# A nanobody against a PqqD family chaperone

The target was a PqqD family peptide modification chaperone from Eubacteriales.

Target sequence: MNCIDKNLLLKVADGVRAREEEFGLLIVSKTTPAMSLNMDSKFVWNLIDGINTVGNIIDKVKVEYEADDVEENVYAILNGFMQLKLVHQAE

Starting nanobody, numbered sequentially along its chain: QVQLQESGGGLVQPGGSLRLSCSASGSISNIDSVGWYRQALGKQRELVANISSGGRTRYIDSVKGRFTISRDNAKNMVYLQMNSLKPEDTAVYFCNAAIPALGTGGIQYLYWGQGTQVTVSS

In silico complex, binder last:
Amino acid sequence: MNCIDKNLLLKVADGVRAREEEFGLLIVSKTTPAMSLNMDSKFVWNLIDGINTVGNIIDKVKVEYEADDVEENVYAILNGFMQLKLVHQAE
Amino acid sequence: QVQLQESGGGLVQPGGSLRLSCSASGSISNIDSVGWYRQALGKQRELVANISSGGRTRYIDSVKGRFTISRDNAKNMVYLQMNSLKPEDTAVYFCNAAIPALGTGGIQYLYWGQGTQVTVSS
């Protein structure tokens, strides 16, 4: 699992849109099939706002899930978003 | 690629029943779940129900107790039994398959059939 610099800011890629669903989040873009995020990935996605650093995201996941050992899971989710070109480093 | 074909739509009176069927073919070995979405005129497509490969089902609140999703793995079929139908259930119903995106947890690609019209009219 690749760690991510906790000081980085991330942003949603241009043309990628998200829609709330009862059991997750629907992701739509012009270049990929539609995607569904489960509730854990949805929570992380909704924190990607250009303001929260990766460290801020980890801290908020710790609070929401009342768990201290979440870093590896958050990195896995964020790396998945970047591999699928849904999210990238802010400039 | 996975191919999905729906059938069983139609016109029914309020309180009536319909059973939708979806056949899956093509690249189906890695399907994580199958399900149904619906799209009413002028609205965005919404989840109705899905069933995982392990048999776990989920329903949106507005259809719980009225709709039942099931699957026949030997025939690669998914069914939606719709009872106590209401006018607000009127929509095009799409079968969908969810396939895990490689290298990620909790992200799935969604593939769709052509849709079948369900109309509930008094």

Nothing here was measured at the bench: every structure and every outcome is a prediction.

## CDR3 and the target's strand

The first trial changed the binder's CDR3 with G106A, and the variant was predicted to associate with the target about as readily as the starting design. Alanine kept glycine's backbone hydrogen bond to target N38, an interaction that needs no side chain. Elsewhere, binder Q44 lost its hydrogen bond to target R19. The starting sequence remained the working design.

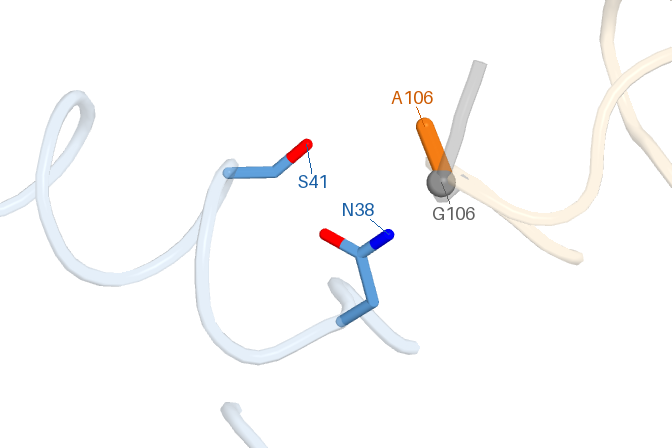
G106A beside target N38 and S41, with the old side chain in gray, the new one in orange and target residues in blue. These views use one predicted model apiece and draw its polar contacts as dashes; the text goes by what most predictions agree on, which may be fewer bonds.

G106Q, I107L and L110I, all within CDR3, strongly disfavored predicted binding. No reliable complex emerged. Binder I107 had nestled among target M35, L37, G80, F81 and L84, while L110 had lain against target A34, M35 and S36. Swapping leucine and isoleucine preserves greasiness but moves a branch, which may matter in a close fit, though G106Q could also have been responsible.

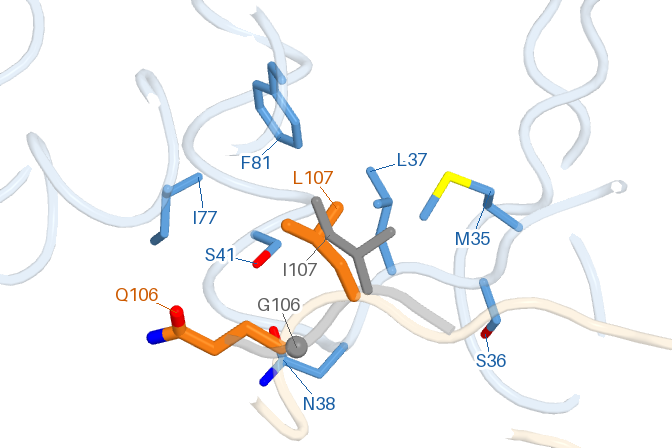
I107L and G106Q near target M35, S36, L37, N38, S41, I77 and F81.

Think of the next change, I107W alone, as a large downgrade to predicted binding. The nanobody no longer had a convincing placement. Isoleucine had occupied a hydrophobic pocket between the target's strand and a helix, and tryptophan's rigid double ring was probably too big for it.

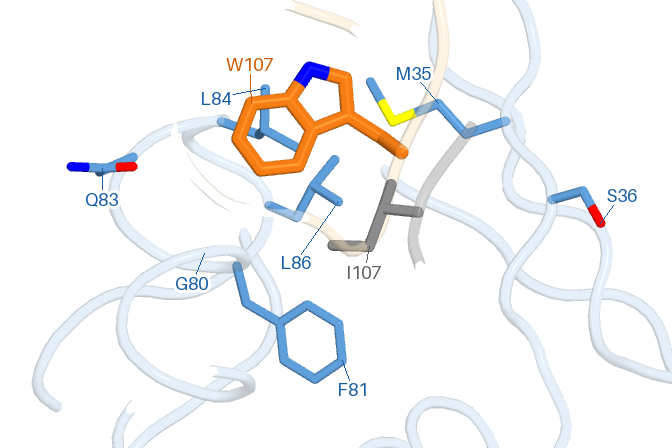
I107W laid onto the earlier design's pose, near target M35, G80, F81 and L84.

L110S yielded a binder expected to grip the target far less firmly, with no dependable bound arrangement. Leucine had both hydrogen-bonded to target A34 through the backbone and covered A34 through S36. Serine offers the same backbone but little nonpolar surface, suggesting that the side-chain packing was important.

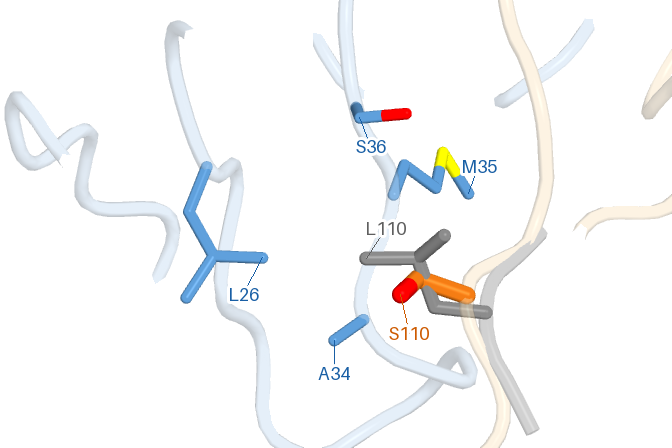
L110S beside target L26, A34, M35 and S36.

## CDR2 and the flanks of CDR3

What R58N, T104R and Y111M did together, basically, was reduce predicted binding. In CDR2, asparagine still rested on target F23, as arginine had. The new R104 only grazed target M1 and A76, where threonine had made no lasting contact, and M111 gave up tyrosine's faint touch on target P33. Binder Y37 also lost its hydrogen bond to target E21, which may have contributed.

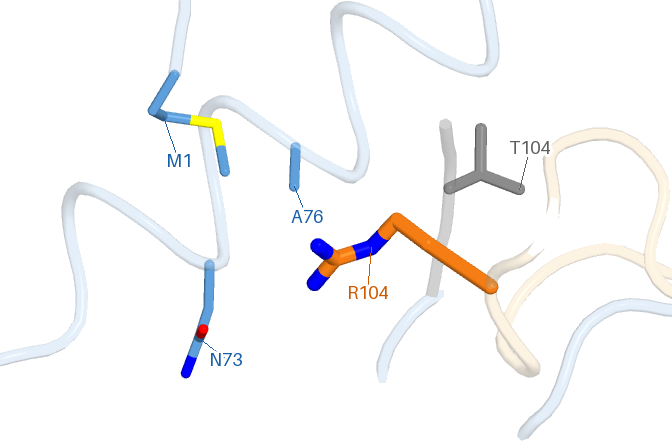
T104R near target M1, N73 and A76, with the old binder laid onto the new pose.

For R58H, G106F and L110F, the predicted call was much worse. The complex became too uncertain to read contacts from. Rings had replaced the residues meeting target F23, N38 and the A34 to S36 stretch, and any of them might have fitted poorly.

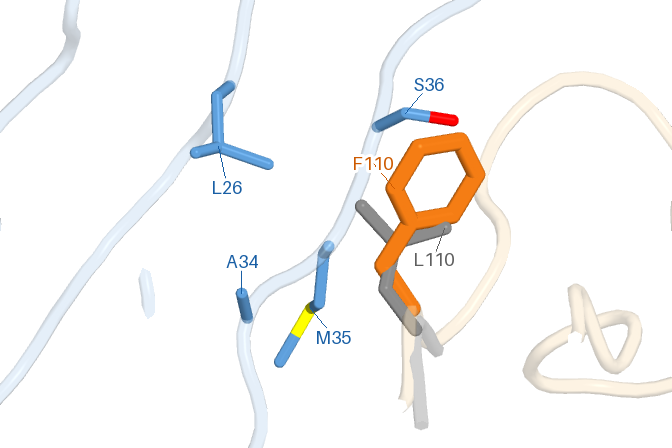
L110F beside target L26, A34, M35 and S36.

A variant carrying L102Y, I107K and L110S was predicted to associate far less readily than the working design, and it found no credible position on the target. L110S had already been damaging alone. Lysine would also bring a charge into the oily pocket around target L37 and F81. The effect of replacing L102, which only brushed target Q83, could not be separated out.

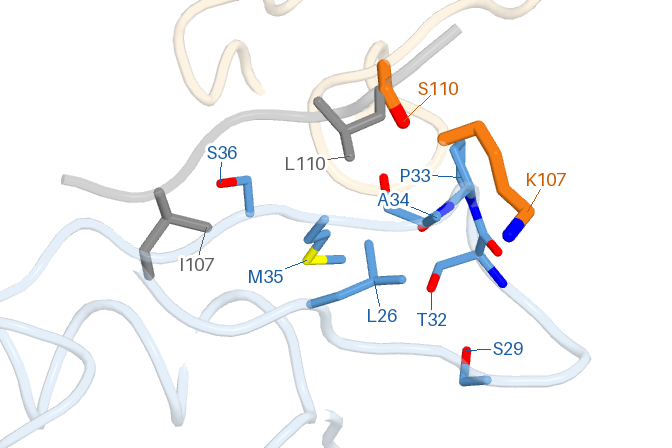
I107K and L110S laid onto the earlier design's pose, near target L26 and P33 through S36.

R58F, by itself in CDR2, strongly disfavored binding in the prediction, leaving no trustworthy complex. Phenylalanine might seem a natural partner for target F23, but it did not substitute for arginine's packing there. Arginine's flexible reach, or its positive charge near acidic target E22, may have mattered.

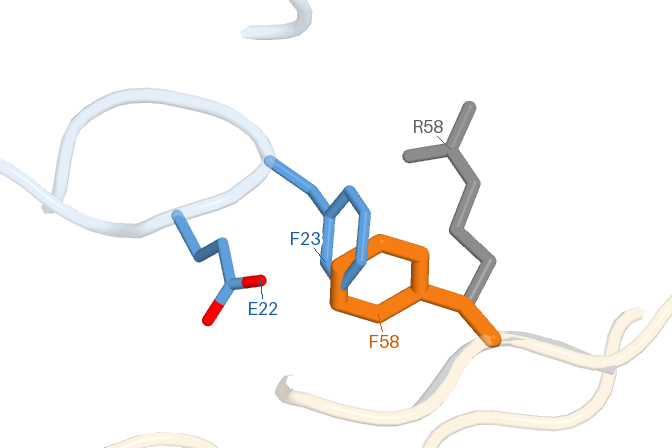
R58F laid onto the earlier design's pose, beside target E22 and F23.

## Where CDR3 meets strand and helix

Think of G106P as a roughly neutral change for predicted binding. Proline lacks a backbone NH, and glycine's hydrogen bond to target N38 gave way to glancing contacts with S36, L37, N38 and S41. That bond was apparently dispensable here. The working design was still the starting sequence.

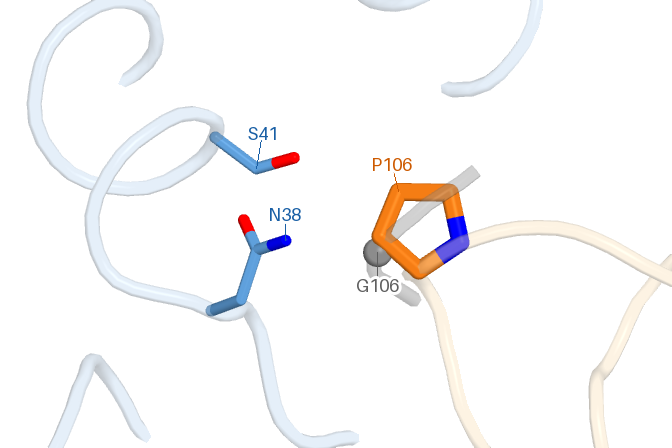
G106P beside target N38 and S41.

Y59L, G106A and Y109Q yielded a binder predicted to grip the target more firmly, and it became the working design. A106 kept the backbone bond to target N38 and added one to target S41. Q109 lay against target P33 and M35 as tyrosine had, and L59 stayed in light contact with target E22 and F23. Since G106A alone had been neutral, the gain presumably involved the other changes or their combination.

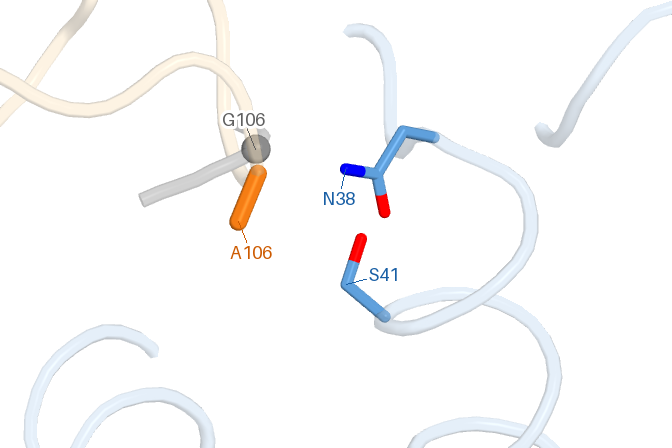
G106A, made here alongside other changes, beside target N38 and S41.

What R58K, A106Q and I107W did, basically, was cut predicted binding sharply. No well-defined complex remained to show what became of the contacts with target F23, N38 and S41. Tryptophan in the pocket had already been harmful alone, so this trial said little about lysine or glutamine.

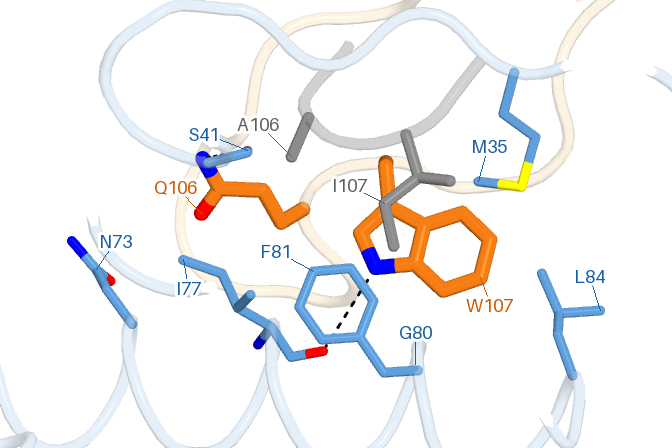
I107W and A106Q near target M35, S41, N73, I77, G80, F81 and L84.

For L102G, the predicted call was better, and the change joined the working design. Leucine had by now been pressing on target G80, Q83 and L84, whereas glycine only skimmed that helix. Binder A106 gained packing on target I77, D61 on target E22, and R45 a backbone hydrogen bond to target R19, although I107 lost touch with target L84. Removing a side chain may have let the loop, and the whole nanobody, settle more comfortably.

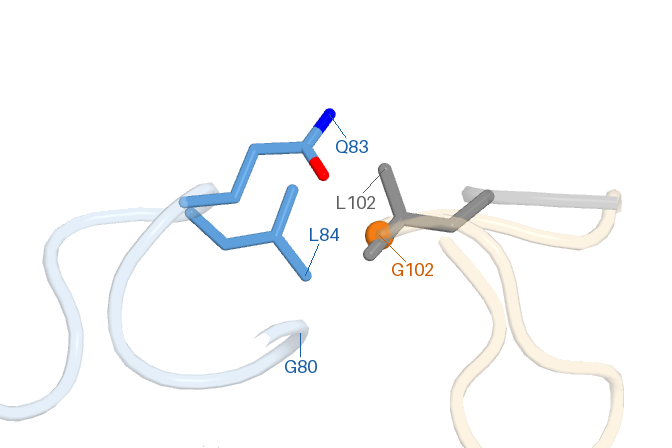
L102G beside target G80, Q83 and L84.

The Q109F variant was predicted to associate far less readily than the working design. Phenylalanine kept glutamine's contacts with target P33 and M35 and also reached L84. Neighboring binder residues gained packing too, while A106 lost its contact with target I77. These contacts do not explain so large a drop, especially as the starting design had accommodated a tyrosine ring here.

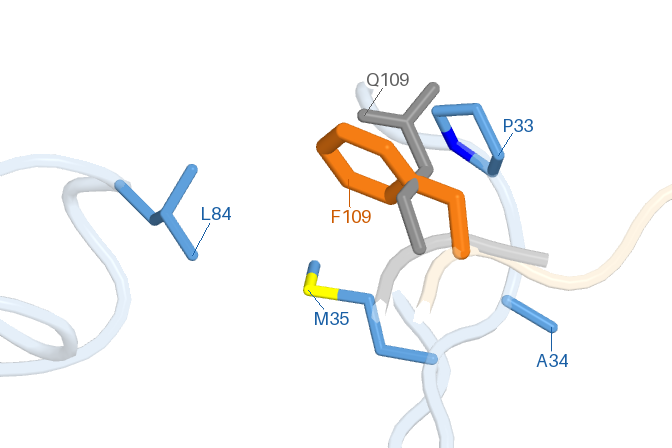
Q109F beside target P33, A34, M35 and L84.

## CDR1 and the core of CDR3

I28T and N30L in CDR1, together with Q108L in CDR3, strongly disfavored predicted binding. The nanobody's placement became unreliable. Neither CDR1 residue had held a lasting contact, and Q108 had bonded to target S36 through its backbone, which leucine could also do. The old contacts offered no clear explanation.

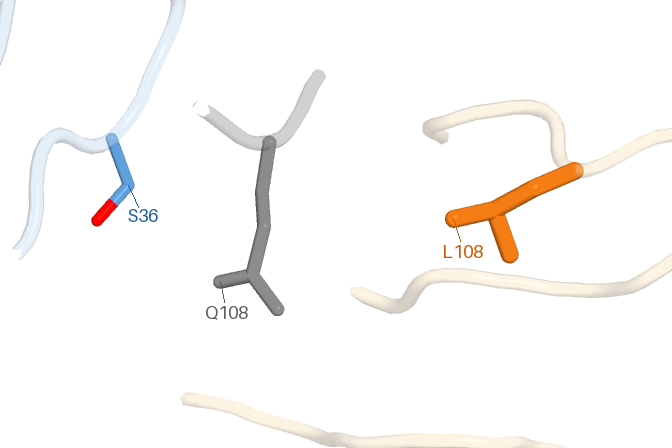
Q108L laid onto the earlier design's pose, beside target S36.

Think of I107N as a major downgrade to expected binding, with no convincing complex. Asparagine is not far from isoleucine in size, but its amide needs hydrogen-bond partners that target M35, L37, G80 and F81 are poorly equipped to supply. Taken with I107W, this suggested a pocket selective for both shape and hydrophobicity.

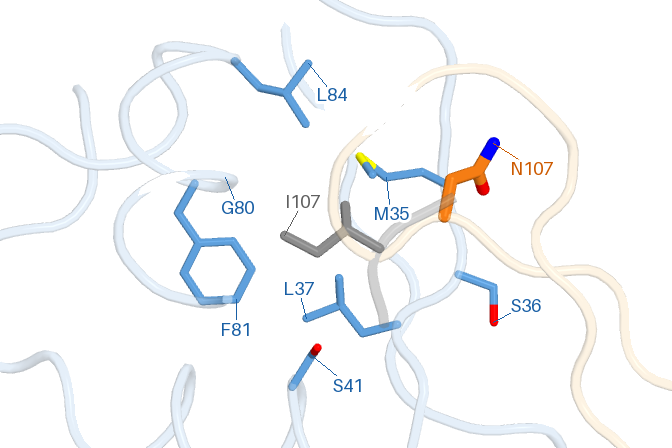
I107N among target M35, S36, L37, S41, G80, F81 and L84.

V34L, G105S and Q108L yielded a binder modelled as gripping the target more firmly, and all were carried into the working design. Binder position 34, in CDR1, still made no lasting contact, S105 brushed target N38 as glycine had, and L108 kept the backbone bond to target S36. The contacts did not reveal the source of the gain. Leucine at 108 was evidently acceptable, however, which cast suspicion on the CDR1 changes that had accompanied it before.

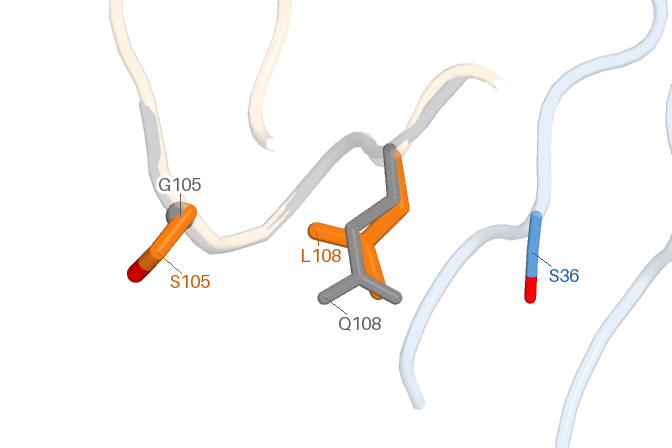
Q108L and G105S, with target S36 drawn.

## The CDR3 loop and its strand contacts

What G103P, S105T and L110M did, basically, was lower predicted binding. P103 and T105 kept their predecessors' faint contacts with target Q83 and N38, respectively. Methionine preserved leucine's backbone bond and packing and also reached target L26. The contacts left the loss unexplained, though proline and threonine might have restricted the loop's shape.

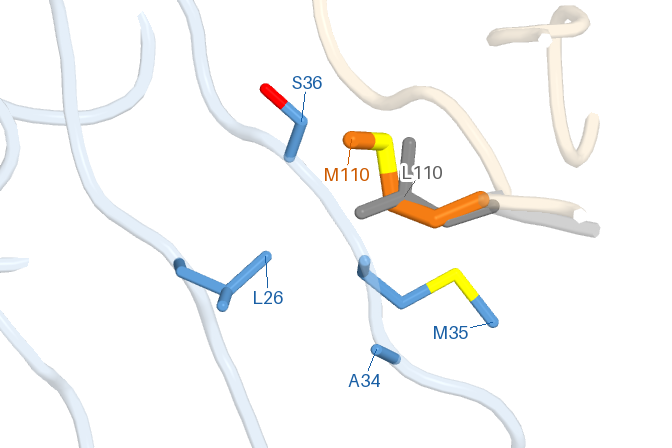
L110M beside target L26, A34, M35 and S36.

For L59Y, S105E and A106Y, the predicted call was no real difference, so the working design stood. Y106 lost alanine's backbone bond to target N38 but kept the S41 bond and I77 contact, added packing on target D40 and N73, and hydrogen-bonded to N73. E105 lost serine's light touch on N38, and Y59 grazed target E22 and F23 as leucine had. Binder T104 and I107 picked up target A76 and L84, respectively. Position 106 thus had room for a ring, but the extra contacts brought no net benefit.

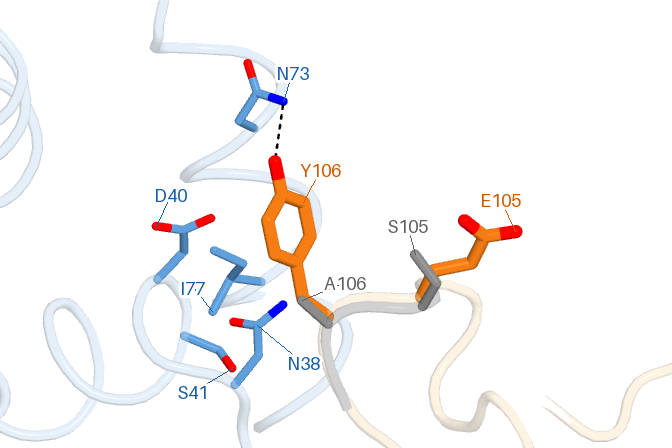
A106Y and S105E near target N38, D40, S41, N73 and I77.

The variant with A106H, L108S and L110T was predicted to associate less readily than the working design. Histidine kept alanine's contacts, added a further hydrogen bond to target N38 and packed on N38 and D40. S108 retained the backbone bond to target S36. T110 gained a hydrogen bond to the backbone of target A34 but, unlike leucine, packed only on S36, and binder I107 lost target M35. The new polar contacts may not have repaid the lost hydrophobic packing.

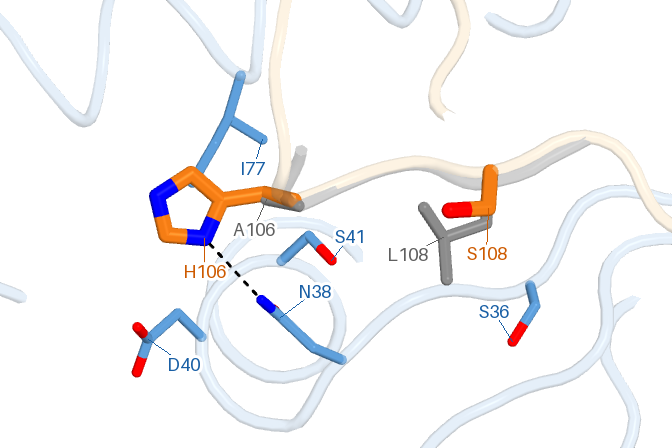
A106H and L108S near target S36, N38, D40, S41 and I77.

## The whole interface

The best design overall carried V34L, Y59L, L102G, G105S, G106A, Q108L and Y109Q. Its modelled interface was confident, and it was predicted to bind far better than the start.

Final sequence: QVQLQESGGGLVQPGGSLRLSCSASGSISNIDSLGWYRQALGKQRELVANISSGGRTRLIDSVKGRFTISRDNAKNMVYLQMNSLKPEDTAVYFCNAAIPAGGTSAILQLYWGQGTQVTVSS

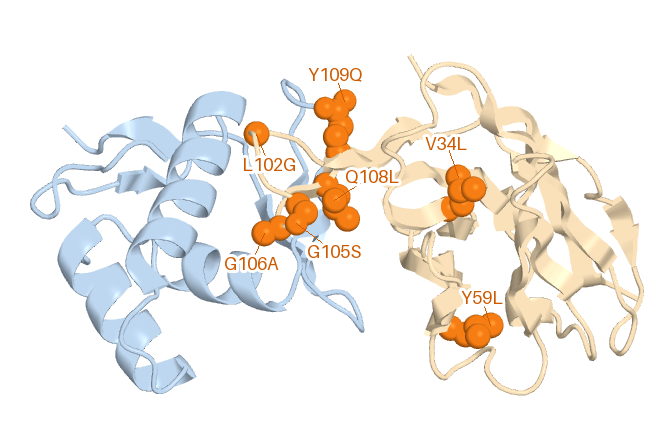
The final complex, with the target in pale blue, the binder in pale orange and side chains that differ from the start as orange spheres.

The predictions favor a CDR3 that runs along the target's strand, with the backbones of binder residues 106, 108 and 110 bonded to target N38, S36 and A34. Its key side chains are isoleucine at 107, in the pocket of target M35, L37, G80 and F81, and leucine at 110, over target A34 through S36. Bulky or polar replacements at 107 and a small polar one at 110 are best avoided, and even conservative swaps appeared only in poorer designs.

Around these anchors, the predictions favor glycine at binder position 102, beside the target's helix, and glutamine over phenylalanine at 109, against target P33 and M35. Position 106 is more forgiving, with alanine sufficient, and 108 accepts glutamine or leucine.

At the second patch, they favor keeping binder R58 against target F23, since every variant replacing it did worse, including phenylalanine alone. The framework completes this patch, with binder L47 on target F23, Y37 bonded to E21, I60 and D61 at E22, and Q44 on R19. Adding contacts for their own sake was a poor guide: several variants touched more of the target without being predicted to bind it any better.